Scientist: The target is a Nudix hydrolase domain-containing protein from a Gemmatimonadota bacterium, possibly just one domain of it: MMLSSPLETDARFRTLKNALASYRAEGSNQPPILDVTTMRAAVAIVLRASDPLEVLLVKRATSDSDPWSGHMALPGGRYDNSDPDLISTAKRETMEEVGVDLDHCAPLLGRLDDMSPSTHRLPVLSISPFVFGVSDDRDAYVASPEIGQVFWVQIDDLMTPENHRTVEIPLPEGSKEFPCFSVEGEHVWGLTHRILSQFFDVLKGERLKRSKP

The starting binder is an antibody Fv, numbered sequentially along each chain: VH: DVQLQESGPSLVKPSQTLSLTCSVTGDSRRSSSWSWIRKFPGNRLEYMGYVLFSVITVYNPSLKSRISITRDTSKNQYYLDLNSVTTEDTATYYCANYTGRYWGQGTLVTVSA VL: DIVLTQSPATLSVTPGNSVSLSCRASQSVGNVLHWYQQKSHESPRLLIKYASTLMSGIPSRFSGSGSGTDFTLSINSVETEDFGMYFCQQTNSEPQTFGGGTKLEIK

The predicted pose of the binder on its target:
Amino acid sequence: MMLSSPLETDARFRTLKNALASYRAEGSNQPPILDVTTMRAAVAIVLRASDPLEVLLVKRATSDSDPWSGHMALPGGRYDNSDPDLISTAKRETMEEVGVDLDHCAPLLGRLDDMSPSTHRLPVLSISPFVFGVSDDRDAYVASPEIGQVFWVQIDDLMTPENHRTVEIPLPEGSKEFPCFSVEGEHVWGLTHRILSQFFDVLKGERLKRSKP
Amino acid sequence: DVQLQESGPSLVKPSQTLSLTCSVTGDSRRSSSWSWIRKFPGNRLEYMGYVLFSVITVYNPSLKSRISITRDTSKNQYYLDLNSVTTEDTATYYCANYTGRYWGQGTLVTVSA
Amino acid sequence: DIVLTQSPATLSVTPGNSVSLSCRASQSVGNVLHWYQQKSHESPRLLIKYASTLMSGIPSRFSGSGSGTDFTLSINSVETEDFGMYFCQQTNSEPQTFGGGTKLEIK
């Protein structure tokens, strides 16, 4: 028996694809030009066709040398010479990290703008986010020592104002407050918060007015 | 579990706006998408539209200029507004979730002078 | 719009006998067709999703089959509580549409 694509069987994914297409994201799917001043990465927003709809998040494993130690993140990682494009980077890293196969029955619904952390360090990191849909029975698990835990989080919980908080993050120069989503007893902040916030703005239609230069 | 209940006027005059409320009790987080469906005299069902994540709406094109589906998250309620009604809008109105697992009991709205 | 044509419009049956209800789509909907039962003064009840997947809590005497344009809901050994209206629904294409219904009544 051949399983139907979630896009073919779920009207919500067709609706999401249309919203993302109308956005006209700023970025490139093409293989990046390698240079020493820019590092390319891709992440996956993986939506499961449950009801309510869920997104896959990971908590990174604790590590002394990882600046992202213990952070809530999207699956993803750096571009590799073996990747034909950044979409392939997102798919490969998702499979390696959490065992989710985005090459089969996982339609690409769209993408968001390329995004960089708020730092002046070189090499500059540019992250390309891609949105995929998967069937409601899709499972995910820790498949890499870099991942401590996986979560399927309801999109509605991330979008509800009651979960929009701030979190104090200790830094060498003192603690700073950052906006976050408070879900699963965890705080989603920083770059992941920015990417998901843009996703929600696209769903609300807020960028459409800016796309008419 | 989730329970849905429609409420609103049972009689609306032509050219007015029909406004209905769907109240959700129980765990309203059991669905991202909520729909309105109506059943005309003679048992014809029409899918009117839905709202996803309380922000994205999809409407039946036959109703697009007249229909609005919205949510008030503080009251756990969804609303249907149908403008400029005629006698042809007389129907039993249902709210339901995306999968069709949860339905309200329906409310009959008659459009008459 | 995809038109779903249900036949027969009315089906009279003696309890204990088996019946089949037909739903034909004006163009292919793959397997994205669902079946509902609606008894008098009740809301619709989802029986079958995706042509053939029986919902939890629905008696096993109900089954669905078909793909593309031709679909069948079968009820083996009809019971008195099965009488009422039956509707098919497609969600393959917008707008989502319903069939006109089949009334199952006692002979």

Where does it sit?

Colleague: On a largely helical patch. Heavy CDR-H2 lies against target T15, L16, L53, I155, M159 and L203, while CDR-H1 reaches the acidic D51, D156 and D157. CDR-H3 meets target D51 and D10 through R12, and the light chain touches T9 and R14. Every structure and effect on binding here is a model's prediction, not a measurement.

Scientist: What does heavy S31N do in CDR-H1?

Colleague: It is predicted to impair binding. The serine hydrogen-bonds to target D51, whereas asparagine just rests against P52. Neighboring heavy S32 loses its backbone bond to D51 and its bond to D156, and heavy Y50 loses its bond to A11. A new bond from heavy T99 to D51 apparently cannot compensate.

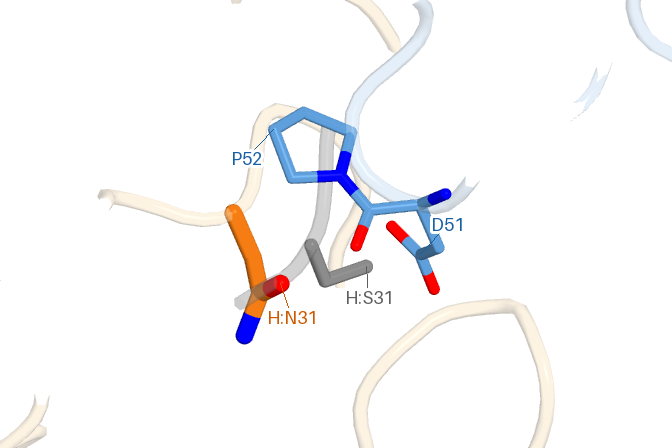
Heavy S31N is shown near target D51 and P52, with the old side chain gray, the new one orange and target residues blue. Dashes in these pictures mark polar contacts in a single prediction; the text counts only contacts that most of the models share.

Scientist: And heavy S32P, next door?

Colleague: That mutation is computed to be strongly unfavorable. Heavy S32 bonds to target D156 and the L53 backbone, touches P52, and bonds to D51 through its own backbone. Proline, with neither a hydroxyl nor a backbone NH, only grazes D51 and P52. Heavy T99 gains bonds to D51, but heavy S31 loses its own.

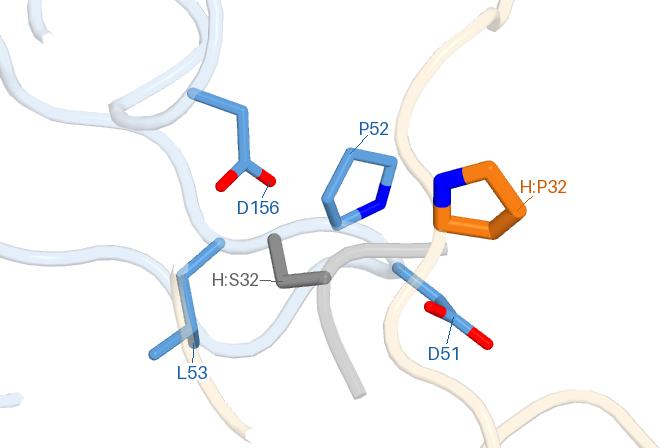
Heavy S32P is shown with target D51, P52, L53 and D156.

Scientist: How about heavy S31W?

Colleague: This candidate is a much poorer predicted binder. Tryptophan lies against target D51 and P52 without the serine's hydrogen bond, and heavy S32 again loses its backbone bond to D51. With both asparagine and tryptophan, the likely trouble is that a larger side chain shifts the loop out of its bonding arrangement.

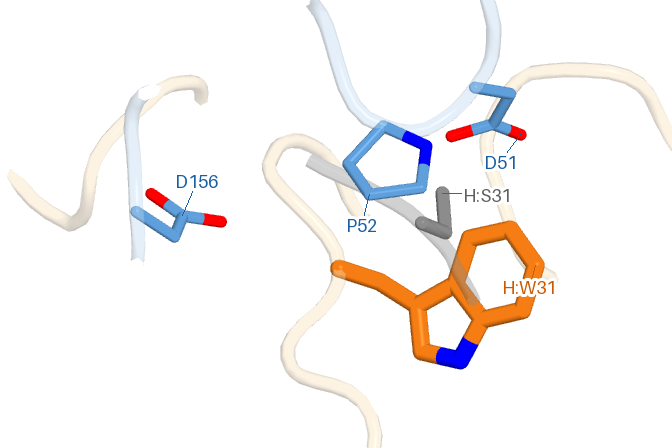
Heavy S31W is shown with target D51, P52 and D156.

Scientist: What happens with heavy S32G?

Colleague: The mutation is computed to be unfavorable, though less so than proline. Glycine makes a single backbone bond to target D156 in place of the serine's network, and heavy S31 loses its bond to D51. Both replacements remove the hydroxyl, which suggests it matters, and glycine may fare better because it keeps a backbone NH. The starting design remains the current lead.

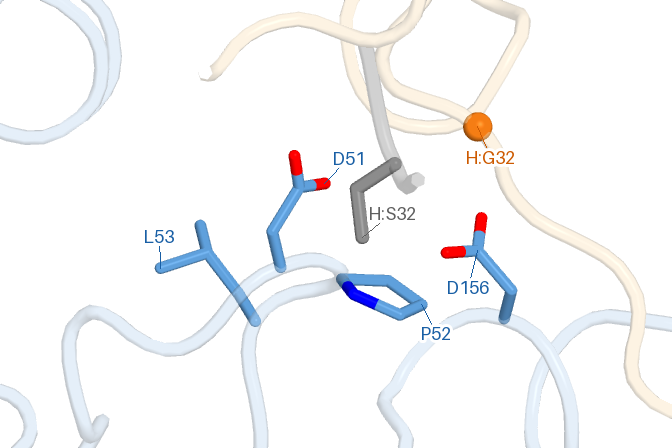
Heavy S32G is shown with target D51, P52, L53 and D156.

Scientist: In CDR-H2, what about heavy L52W?

Colleague: It is predicted to impair binding severely. The leucine nestles against target R12, T15 and L16. With tryptophan, the model cannot place the antibody reliably, so there are no new contacts to interpret. The ring may simply be too large for that stretch of helix.

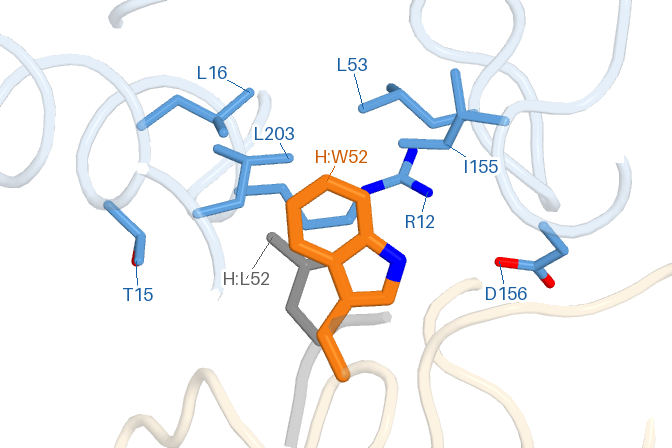
Heavy L52W is shown with target R12, T15, L16, L53, I155, D156 and L203.

Scientist: And heavy I56L, in the same loop?

Colleague: That gives a better predicted binder, and it becomes the current lead. Isoleucine touches target T15 and L203, and leucine keeps both while adding A19. The two are equally large, but leucine branches farther from the backbone, which probably lets it reach along the helix to that extra nonpolar contact.

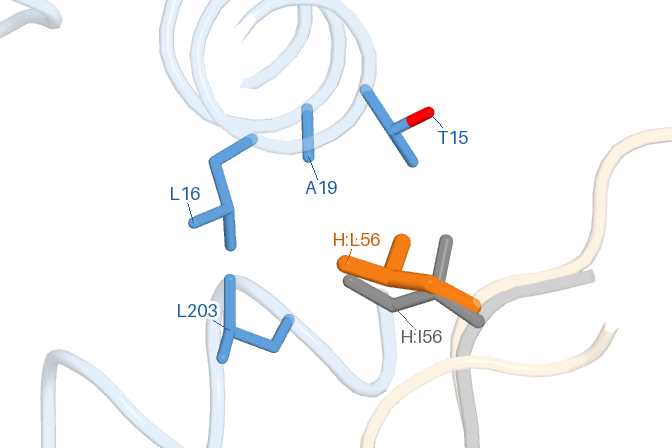
Heavy I56L is shown with target T15, L16, A19 and L203.

Scientist: What does heavy F53L do on that background?

Colleague: It is predicted to improve binding, so the current lead now carries both mutations. Phenylalanine touches target L16, L53, I155, D156, M159 and L203. Leucine retains only L53, I155 and M159, while heavy V55 picks up a contact with M159. A shorter contact list does not explain a gain by itself. Perhaps the smaller side chain settles more easily into this hydrophobic patch, without pressing on charged D156.

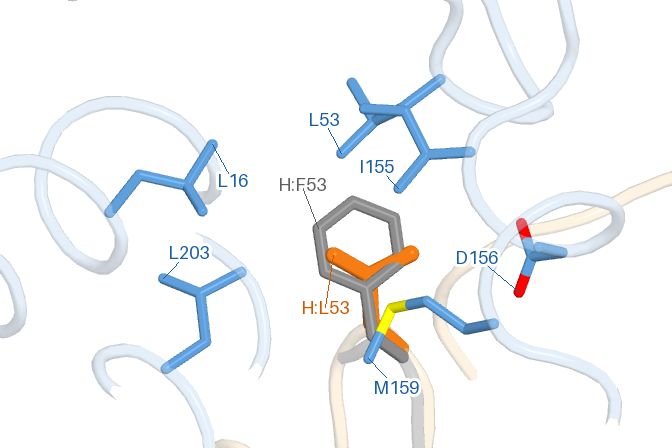
Heavy F53L is shown with target L16, L53, I155, D156, M159 and L203.

Scientist: How does heavy T99Y fare in CDR-H3?

Colleague: Predicted binding is essentially unchanged, and the current lead keeps threonine. Either residue leans on target D51. The ring finds no additional partner, so the position seems to have room for bulk without rewarding it.

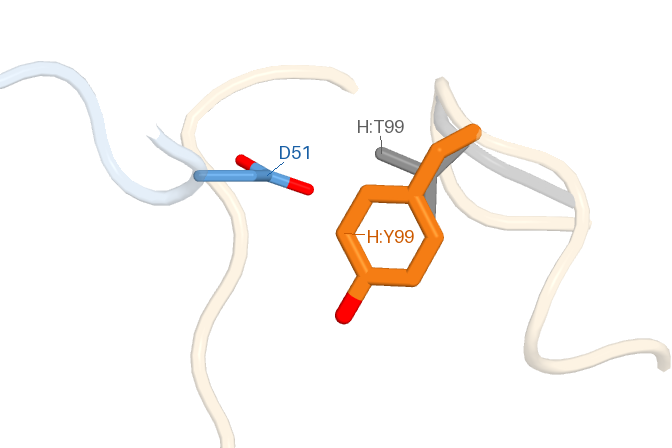
Heavy T99Y is shown with target D51.

Scientist: What about heavy Y50I, at the start of CDR-H2?

Colleague: The computed effect is highly unfavorable. The tyrosine hydrogen-bonds to target T15 and the backbone of A11. Isoleucine is shorter and has no polar side-chain group, and no trustworthy arrangement of the complex emerges. Losing those bonds is a plausible cause.

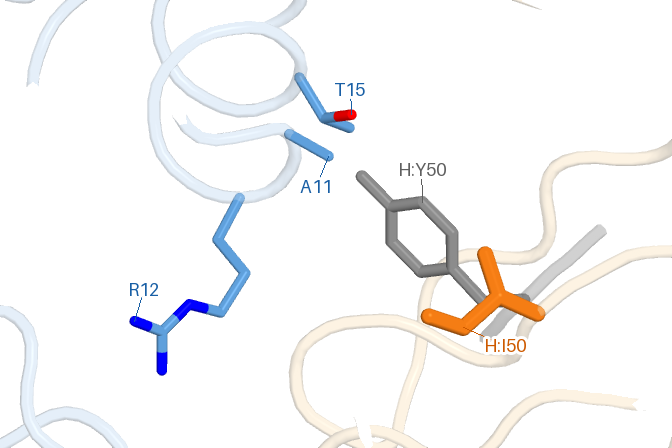
Heavy Y50I is shown with target A11, R12 and T15.

Scientist: And light N92Y, in CDR-L3?

Colleague: It is computed to be about neutral and is not carried forward. Asparagine and tyrosine both bond to target R14 through their own backbone, which would explain why the side chain makes so little difference.

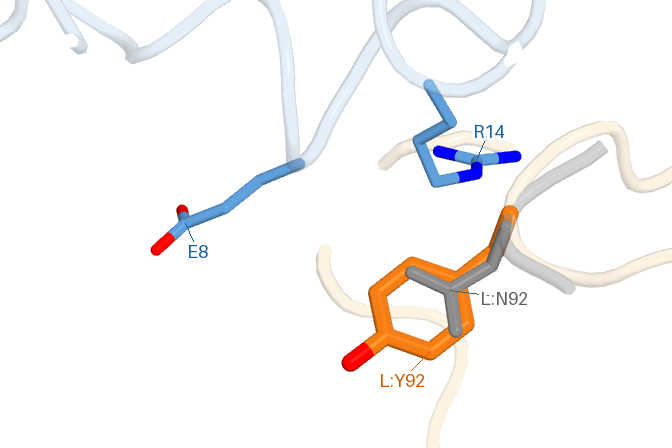
Light N92Y is shown with target E8 and R14.

Scientist: What comes of heavy R29S, in CDR-H1?

Colleague: This candidate is about as good a predicted binder as the current lead, which stays as it is. Arginine forms a salt bridge with target D157, whereas serine merely brushes P52 and Q154. The bridge seems to contribute little, as is common for charge pairs that water can reach.

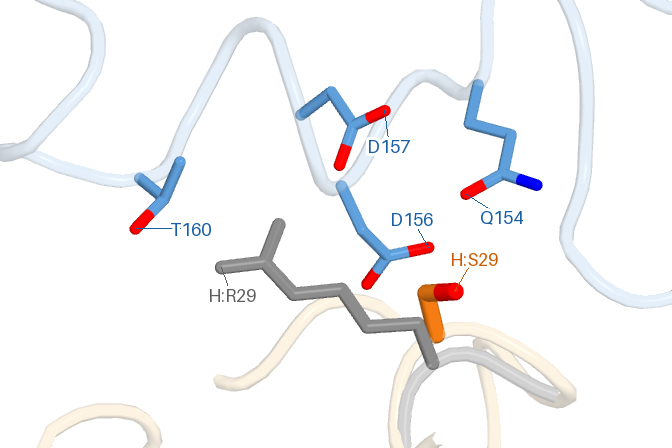
Heavy R29S is shown with target Q154, D156, D157 and T160.

Scientist: What about heavy Y50L?

Colleague: It is predicted to impair binding sharply. The tyrosine's bonds to target A11 and T15 disappear, and leucine holds no consistent contact. Farther away, heavy R29 loses target D157, heavy N97 loses its bond to D51, and heavy L53 leaves target L53. Taken with isoleucine, this suggests the tyrosine helps position the whole interface, although neither mutation separates the hydroxyl's role from the ring's.

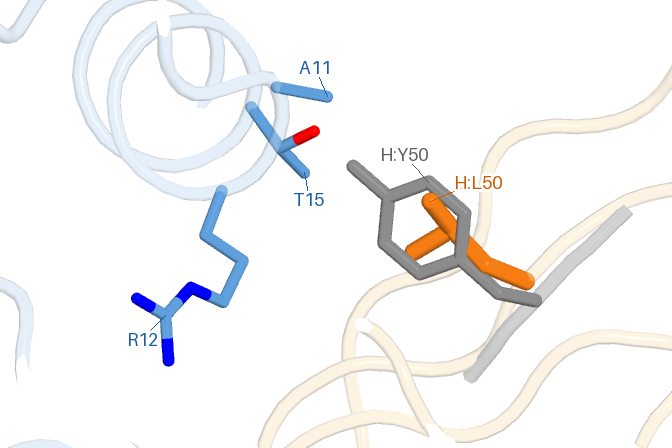
Heavy Y50L is shown with target A11, R12 and T15.

Scientist: And heavy L53R?

Colleague: A far poorer predicted binder results. The leucine sits against target L53, I155 and M159, while the arginine version yields no dependable docking to inspect. Although target D156 is close, this patch accepts phenylalanine and prefers leucine, so burying a charge among its nonpolar residues is the likely cost.

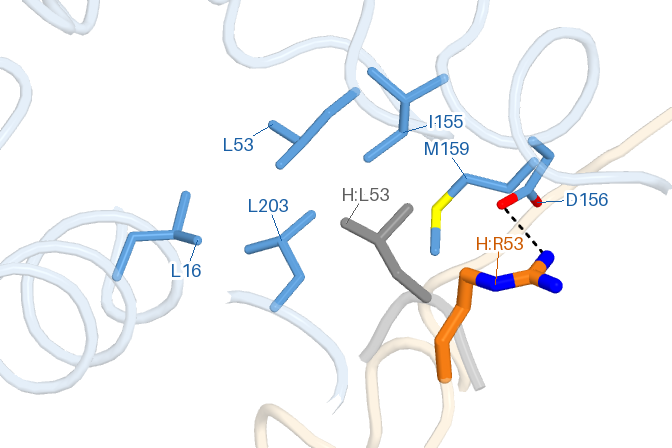
Heavy L53R is shown with target L16, L53, I155, D156, M159 and L203.

Scientist: How does heavy L52E turn out?

Colleague: It is computed to be very unfavorable. Glutamate still touches target R12, without a salt bridge, and trades the leucine's T15 and L16 contacts for target L53. Heavy S32 loses its bond to D156, and heavy L56 slips from A19 to L16. Heavy R71 gains a salt bridge with D156, evidently not enough. Together with tryptophan, this points to a spot suited to a medium-sized nonpolar residue.

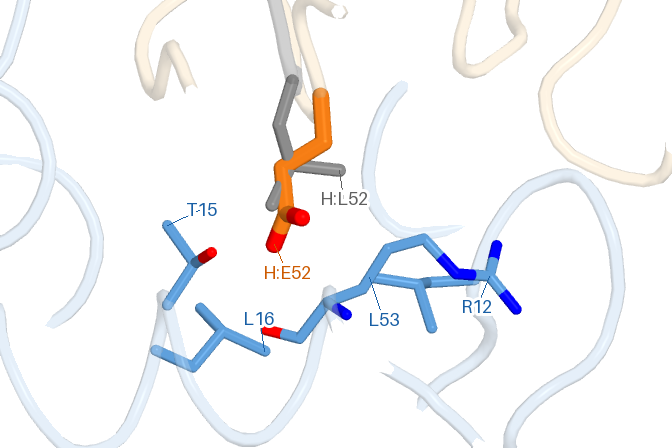
Heavy L52E is shown with target R12, T15, L16 and L53.

Scientist: Which design comes out best overall?

Colleague: The one carrying heavy I56L and F53L, a much better predicted binder than the start, with a confidently modelled interface: VH: DVQLQESGPSLVKPSQTLSLTCSVTGDSRRSSSWSWIRKFPGNRLEYMGYVLLSVLTVYNPSLKSRISITRDTSKNQYYLDLNSVTTEDTATYYCANYTGRYWGQGTLVTVSA VL: DIVLTQSPATLSVTPGNSVSLSCRASQSVGNVLHWYQQKSHESPRLLIKYASTLMSGIPSRFSGSGSGTDFTLSINSVETEDFGMYFCQQTNSEPQTFGGGTKLEIK

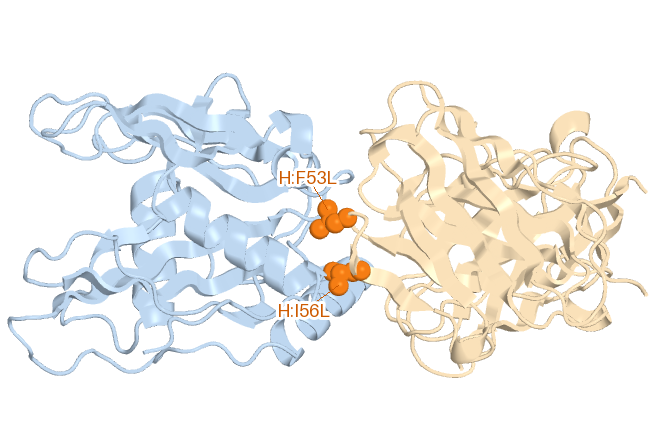
The whole final complex is shown with the target pale blue, the binder pale orange and the side chains that differ from the start as orange spheres.

Scientist: So what does this target want from a binder?

Colleague: The predictions favor medium-sized hydrophobic side chains in CDR-H2. That means leucine at heavy 52 against target R12, T15 and L16, at heavy 53 against target L53, I155 and M159, and at heavy 56 against target T15, A19 and L203. They also favor keeping the hydrogen bonds beside that core, with heavy Y50 reaching target A11 and T15, and the small serines at heavy 31 and 32 engaging target D51 and D156.

Heavy 29, heavy 99 and light 92 each tolerate the one substitution tried, with no predicted gain. The changes to avoid are charge at heavy 52 or 53, a bulky ring at heavy 52, larger residues at heavy 31, proline or glycine at heavy 32, and aliphatic replacements for heavy Y50.